A nanobody against a DUF3768 domain-containing protein

The target, a DUF3768 domain-containing protein, ended in a tyrosine, and that last residue lay against two of the nanobody's binding loops. A computed interface score stood behind every effect on binding described here, and the structures too were models, with nothing measured.

Target: MSQSSPNAMSQAERIARVAELNDALRRSIHSPGRNQIVMTAGVAALIGDVALFRGFRRRAEIIRIVRDYDSFTPDNDPVGEHDFGRFEFEDAILYWKIDYYDLELAYGSADAAKPEVTTRVLTILLADEY

Starting nanobody: EVQLVESGGGLVQTGDSLRLSCAASGSISRHGSMAWFRQAPGKQRELVARVRSHGSTTYADFAKVRFTISRDTAKQTVYLQMSSLRPEDTAVYYCAVFPGFNTYWGQGTQVTVSS

Predicted structure:
């Protein structure tokens, strides 16, 4: 087997690829494919009944904030994976986070830079649930 | 208030092994990462390894083969097993807990590898 140095990713390139995949899931939050978007019970309670206009609007606004999130800094994202964010909604502090599982959702992914072996789970949660 | 206390550093020779430990006092989120960073004189602090709550890891290229990160969630402790140490590994090694409202850093432990 040849050594394919030009084809091997450095760890900086792997981190950038992980961030790209995380950004892609977050920006296409309505179409996650094999990945998952989860809201906790606390966030669901904050949103309320989505059959009502107020609940529908609250869910839509939370989704928009997460989709458009771009406030990564070295302090809050010291590795650079773009896997976590904090935001406010109606006087509550919320987080979103992305976790990398294997395709079976049993263990952590063997390689978060490879979507073919990874299920990403984006969770929106209250800060006090974290 | 979270405080992180590193231990296990010291003066060793090229080729030796060391195991660093870092214990958190105070409650940390079970959802966050624990990590090791290092800083050599005149250089920027750099990631060595990160272990996430669900077990996935990230290693710097220099660490991939020679270092292993692990954590004990019940003890709120992260470990870094370093083997085949080289003079270029000489640095202050810092424990960190993130992400969350704040990133928490330890005071650092010196690792010095002589030729």
């Amino acid at each position: 087997m040849s050594q394919s140095s030009p084809n091997a990713m450095s760890q900086a390139e792997r981190i950038a690829r992980v961030a790209e995949l995380n950004d892609a899931l977050r920006r296409s939050i309505h179409s996650p494919g094999r990945n998952q978007i989860v809201m906790t019970a606390g966030v669901a309670a904050l949103i309320g009944d989505v059959a009502l206009f107020r609940g529908f609007r609250r869910r839509a606004e939370i989704i928009r904030i997460v989709r458009d999130y771009d406030s990564f800094t070295p302090d809050n994202d010291p590795v650079g994976e773009h896997d976590f964010g904090r935001f406010e909604f109606e006087d509550a502090i919320l987080y979103w986070k992305i976790d990398y599982y294997d395709l079976e959702l049993a263990y952590g992914s063997a390689d978060a830079a490879k979507p073919e072996v990874t299920t990403r789970v984006l969770t929106i949660l209250l800060a006090d649930e974290y | 208030e979270v405080q992180l206390v590193e231990s296990g550093g010291g003066l060793v020779q090229t080729g030796d092994s060391l195991r660093l430990s870092c214990a958190a006092s105070g409650s940390i989120s079970r959802h966050g990462s624990m990590a090791w960073f290092r800083q050599a004189p005149g250089k920027q602090r750099e990631l060595v390894a990160r272990v996430r709550s669900h077990g996935s890891t990230t290693y710097a290229d220099f660490a991939k083969v020679r270092f292993t990160i692990s954590r004990d969630t019940a003890k709120q402790t992260v470990y870094l097993q370093m083997s085949s140490l080289r003079p270029e590994d000489t640095a202050v090694y810092y424990c960190a807990v993130f992400p969350g409202f704040n990133t928490y850093w330890g005071q650092g432990t010196q690792v010095t590898v002589s030729s």

Numbering ran sequentially along each chain, without an antibody scheme. The binder's CDR1 and CDR3 met that tyrosine, Tyr130, while CDR2 faced the acidic Glu81 and Asp83. Each mutant was built on the best design so far, the reference, and compared with it.

We began with S29L, F98Y and F101T. The binder's Ser29 had hydrogen-bonded to the target's Tyr130 backbone, Phe98 had rested on Pro78 and Val79, and Phe101 on Arg86. Predicted binding was far weaker, and no reliable pose emerged.

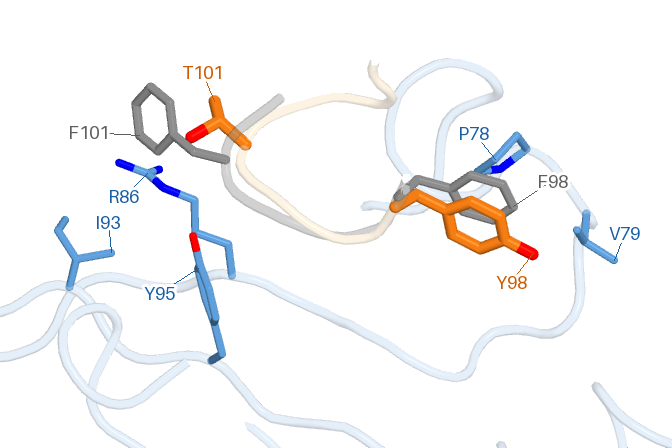
F98Y and F101T near target Pro78, Val79 and Arg86, with old side chains gray, new ones orange and target residues blue. Only one of the repeated predictions is pictured each time, with dashes for its possible hydrogen bonds; only those that persist from model to model count as bonds in the text.

Next came T58S, P99L and F101V. Besides Phe101, these replaced Thr58, which met the target's Ile15 and Glu81, and Pro99, which lay on Phe84. The predicted loss was large, with no dependable structure to explain it.

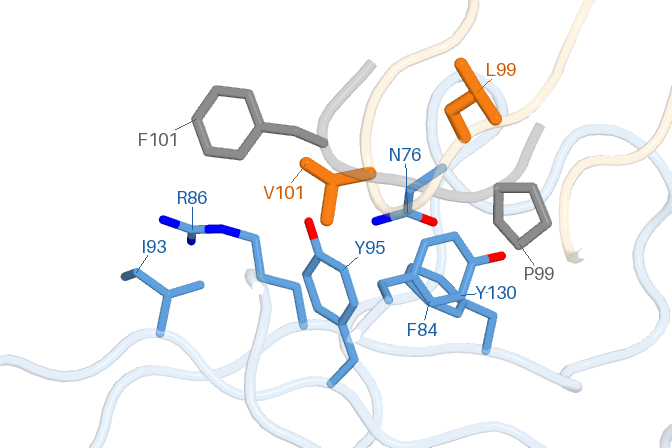
F101V and P99L near target Phe84, Arg86 and Tyr95.

S56V, F98W, P99F and F101Y changed Ser56, which had no steady partner, and enlarged the CDR3 residues facing the target's Pro78, Phe84 and Arg86. This mutant was far inferior by the score. Its placement was uncertain, so crowding was only a guess.

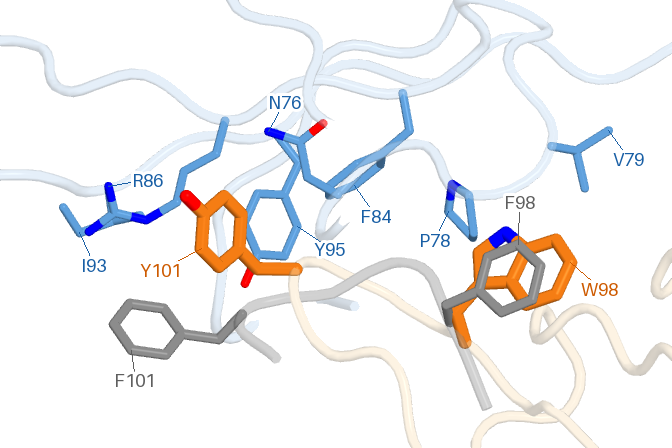
F101Y and F98W near target Pro78, Val79 and Arg86.

G32D, R52S, G100Y and F101L replaced Phe101, two glycines that grazed the target's Tyr130, and an arginine paired with Glu81, Asp83 and Asp99. The predicted effect was strongly negative, and the complex could not be modelled convincingly.

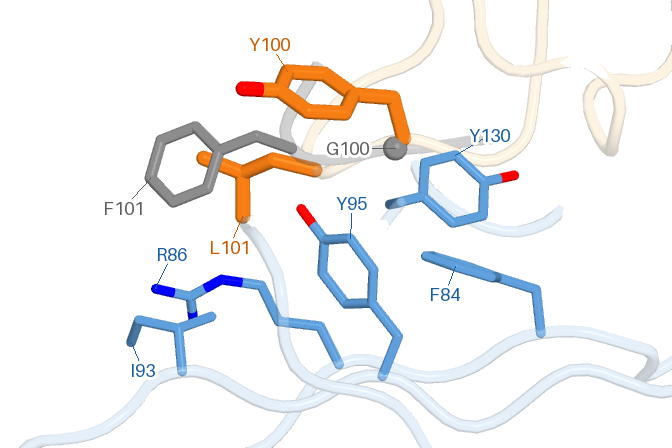
G100Y and F101L near target Phe84, Arg86 and Tyr130.

H31F, P99D and F101A altered the residues resting on the target's Tyr130, Phe84 and Arg86, respectively. Predicted binding was much weaker. The new Phe31 reached Phe84, Tyr95 and Tyr130, but the binder shifted, Ser29 left Tyr130, and both new CDR3 residues made only glancing contact. The extra aromatic packing apparently could not compensate.

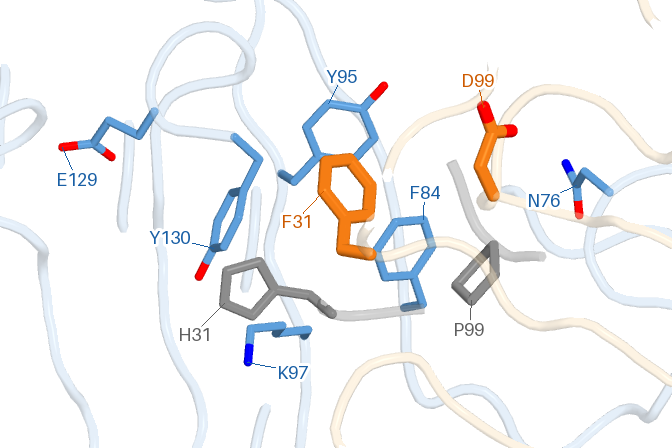
H31F and P99D near target Phe84, Tyr95 and Tyr130.

H31N, F98M and F101L removed rings that had lain against the target's Tyr130, Pro78 and Arg86. The result was a large predicted loss without a trustworthy pose, and the starting design remained the reference.

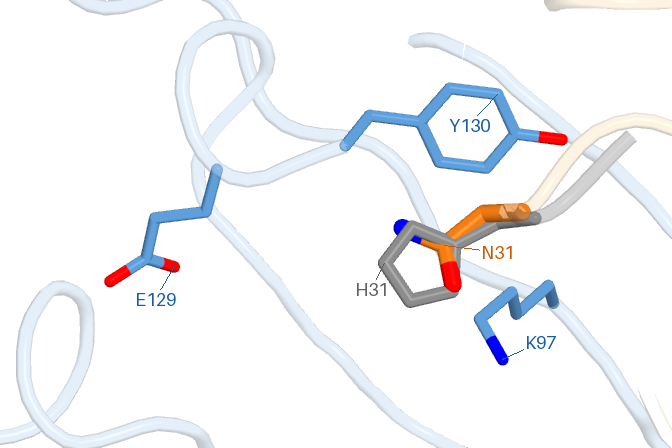
H31N near target Lys97, Glu129 and Tyr130.

H54N changed a CDR2 histidine that touched the target's Asp99 and hydrogen-bonded to Tyr101. Predicted binding was stronger, and this became the reference. Asn54 bonded to the target's Tyr100 backbone and still lay against Tyr101. The binder's Arg52 traded its Asp99 salt bridge for a hydrogen bond to Tyr100, and Ser56 settled onto Gly108. A compact amide probably suited the exposed backbone of this strand.

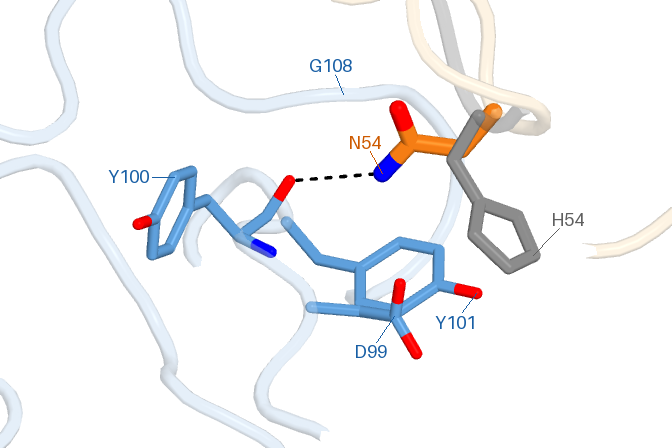
H54N near target Asp99, Tyr100 and Tyr101.

H31L replaced the histidine lying on the target's Tyr130. The predicted effect was negative. Leucine touched both Tyr130 and Lys97, but the binder's Ser29 lost its hydrogen bond to Tyr130, which may have outweighed the added packing.

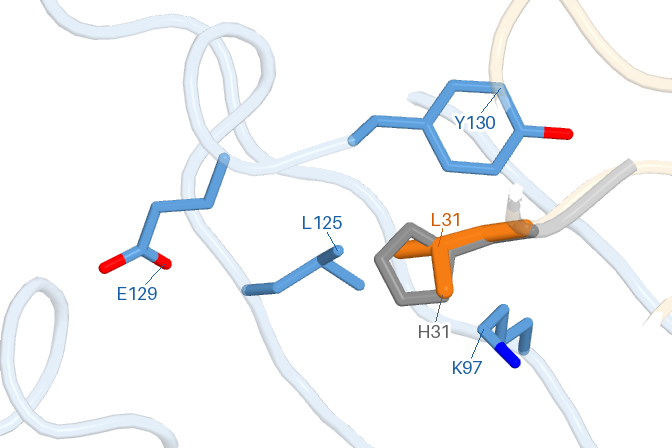
H31L near target Lys97 and Tyr130.

H31I, F98L and F101D revisited the rings facing the target's Tyr130, Pro78 and Arg86. By the score, the mutant was far inferior. The new Asp101 formed a salt bridge with Arg86, but Ile31 found no stable partner, Leu98 lost Val79, and Ser29 no longer leaned on Tyr130. The charge pair seemingly did not repay the lost packing.

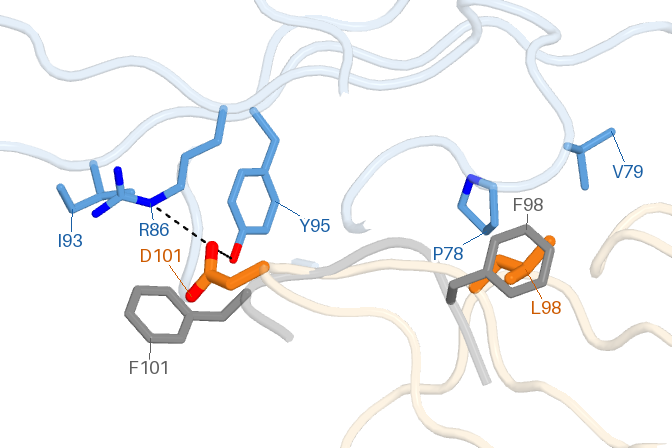
F101D and F98L near target Pro78, Val79 and Arg86.

F101P replaced the phenylalanine that lay on the target's Arg86 and bonded through its backbone to Tyr95. Predicted binding was essentially unchanged, and the reference stayed. Proline nestled against both residues, suggesting that a large aromatic ring was dispensable here.

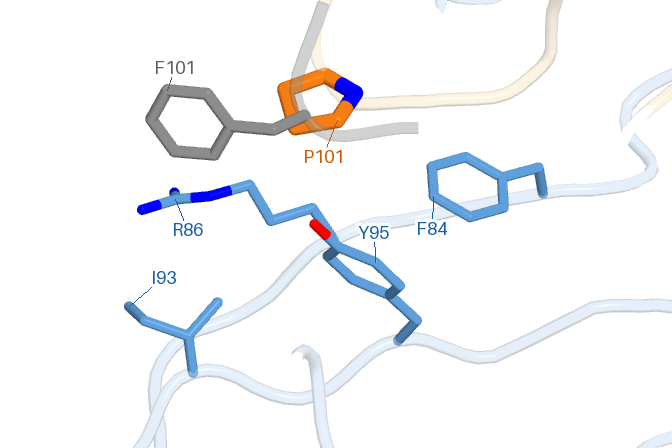
F101P near target Phe84, Arg86 and Tyr95.

F101P then appeared with R52H and P99D. The binder's Arg52 had bridged to the target's Glu81 and Asp83, and Pro99 had met Phe84 and Tyr130. A predicted gain made this the reference. His52 hydrogen-bonded to Glu81 and stayed against Tyr100, while the binder's Asp99 scarcely touched the target and Pro101 covered Phe84 and Tyr95. New backbone hydrogen bonds joined Asn54 to the target's Gly108 and His31 to Tyr130. These may have offset the lost salt bridges, though no swap could be credited individually.

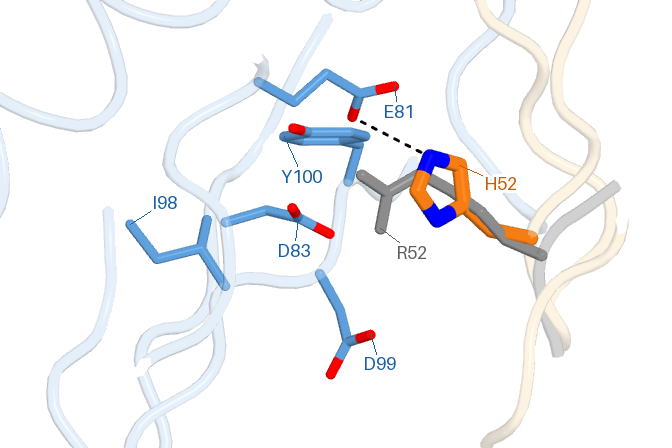
R52H near target Glu81, Asp83 and Tyr100.

G32I put a branched side chain on a glycine that only brushed the target's Tyr130. Predicted binding weakened. Isoleucine made no lasting contact, so any cost perhaps lay in the shape of CDR1.

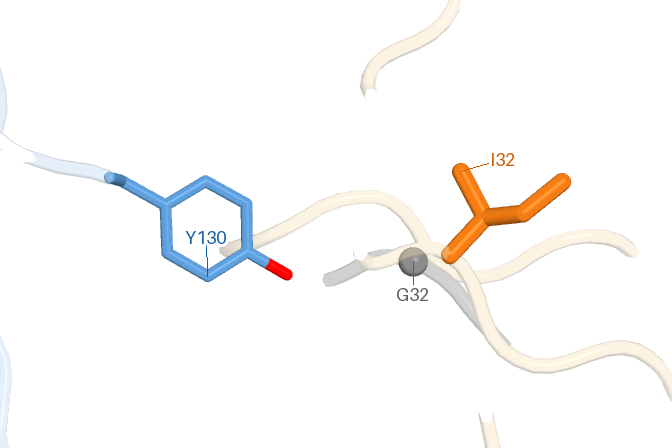
G32I near target Tyr130.

H31R, R50D and Y59Q changed the histidine on the target's Tyr130, an arginine bridging Glu81 and Asp83, and a tyrosine skimming Arg14 and Ile15. The predicted loss was large and the pose unreliable. Repulsion between Asp50 and the target's acids was a plausible cause, never tested alone.

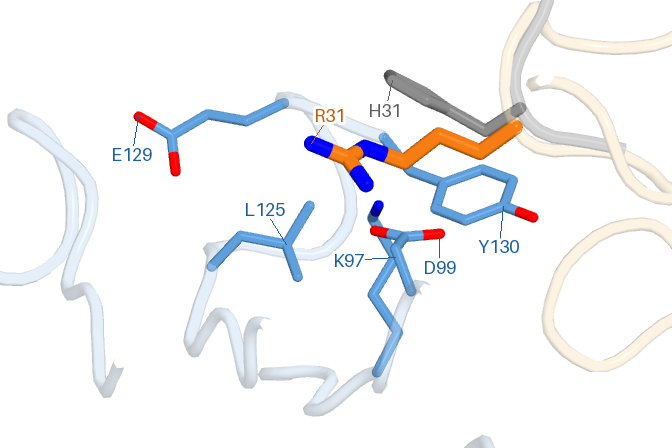
H31R overlaid on the reference pose, near target Lys97, Glu129 and Tyr130.

H31L, G32S, T58L and F98Q came together. His31 and Gly32 had bordered the target's Tyr130, Thr58 had hydrogen-bonded to Glu81, and Phe98 had covered Pro78 and Val79. This mutant was superior by the score and became the reference. Leu58 packed against Ile15 and Glu81, Gln98 bonded to the Asn76 backbone while keeping Pro78, and Leu31 and Ser32 stayed by Tyr130. The binder's Asp61 and Thr103 regained hydrogen bonds to the backbone of Gln11 and Asp75. H31L had been unfavorable alone in an earlier reference, so either its surroundings mattered or the other swaps outweighed it.

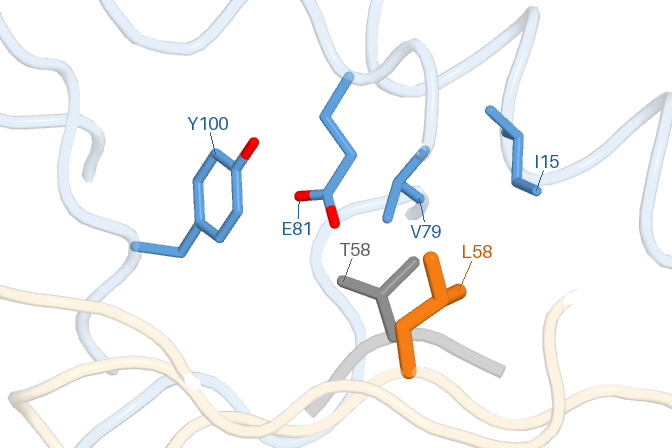
T58L near target Ile15, Val79 and Glu81.

L31S, Y59F, G100R and P101L followed. Leu31 and Gly100 had bonded to the target's Tyr130, Tyr59 to Arg14, and Pro101 had rested on Phe84, Arg86 and Tyr95. The predicted effect was sharply negative. Arg100 and Leu101 found packing around Phe84, but positions 31, 59 and 100 lost their backbone hydrogen bonds, which probably mattered more.

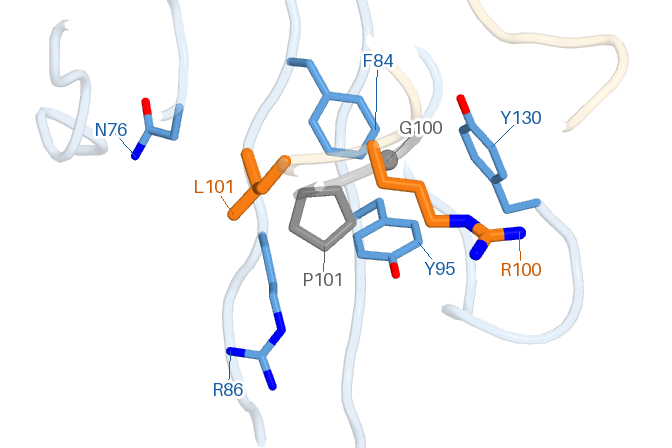
P101L and G100R near target Phe84, Tyr95 and Tyr130.

The best design therefore carried H31L, G32S, R52H, H54N, T58L, F98Q, P99D and F101P. It was far superior to the start by the score, with a confidently modelled interface.

Final nanobody: EVQLVESGGGLVQTGDSLRLSCAASGSISRLSSMAWFRQAPGKQRELVARVHSNGSTLYADFAKVRFTISRDTAKQTVYLQMSSLRPEDTAVYYCAVQDGPNTYWGQGTQVTVSS

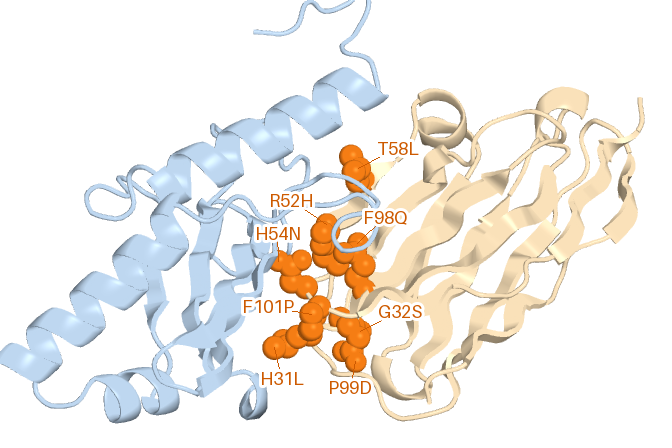
The final complex, with the target pale blue, the binder pale orange and the changed side chains as orange spheres.

What the predictions favored was snug packing supported by hydrogen bonds involving the backbone. The target's Tyr130 was held by Ser29, Leu31 and Gly100. Its Glu81 and Asp83 were matched by the positive Arg50, helped by His52, and its Tyr100 backbone suited a small amide at binder position 54, the only swap to give a predicted gain alone. Framework Phe37 and Leu47 covered the target's Pro78 and Val79. In combination with other swaps, the models also favored leucine at 58 against Ile15, glutamine at 98 beside Asn76, and proline at 101 on Phe84 and Tyr95.

The predictions argued against isoleucine at binder position 32 and, less directly, against bulk at 100 or an acid at 50. New contacts generally did not pay when they came with a looser hold on the target's Tyr130.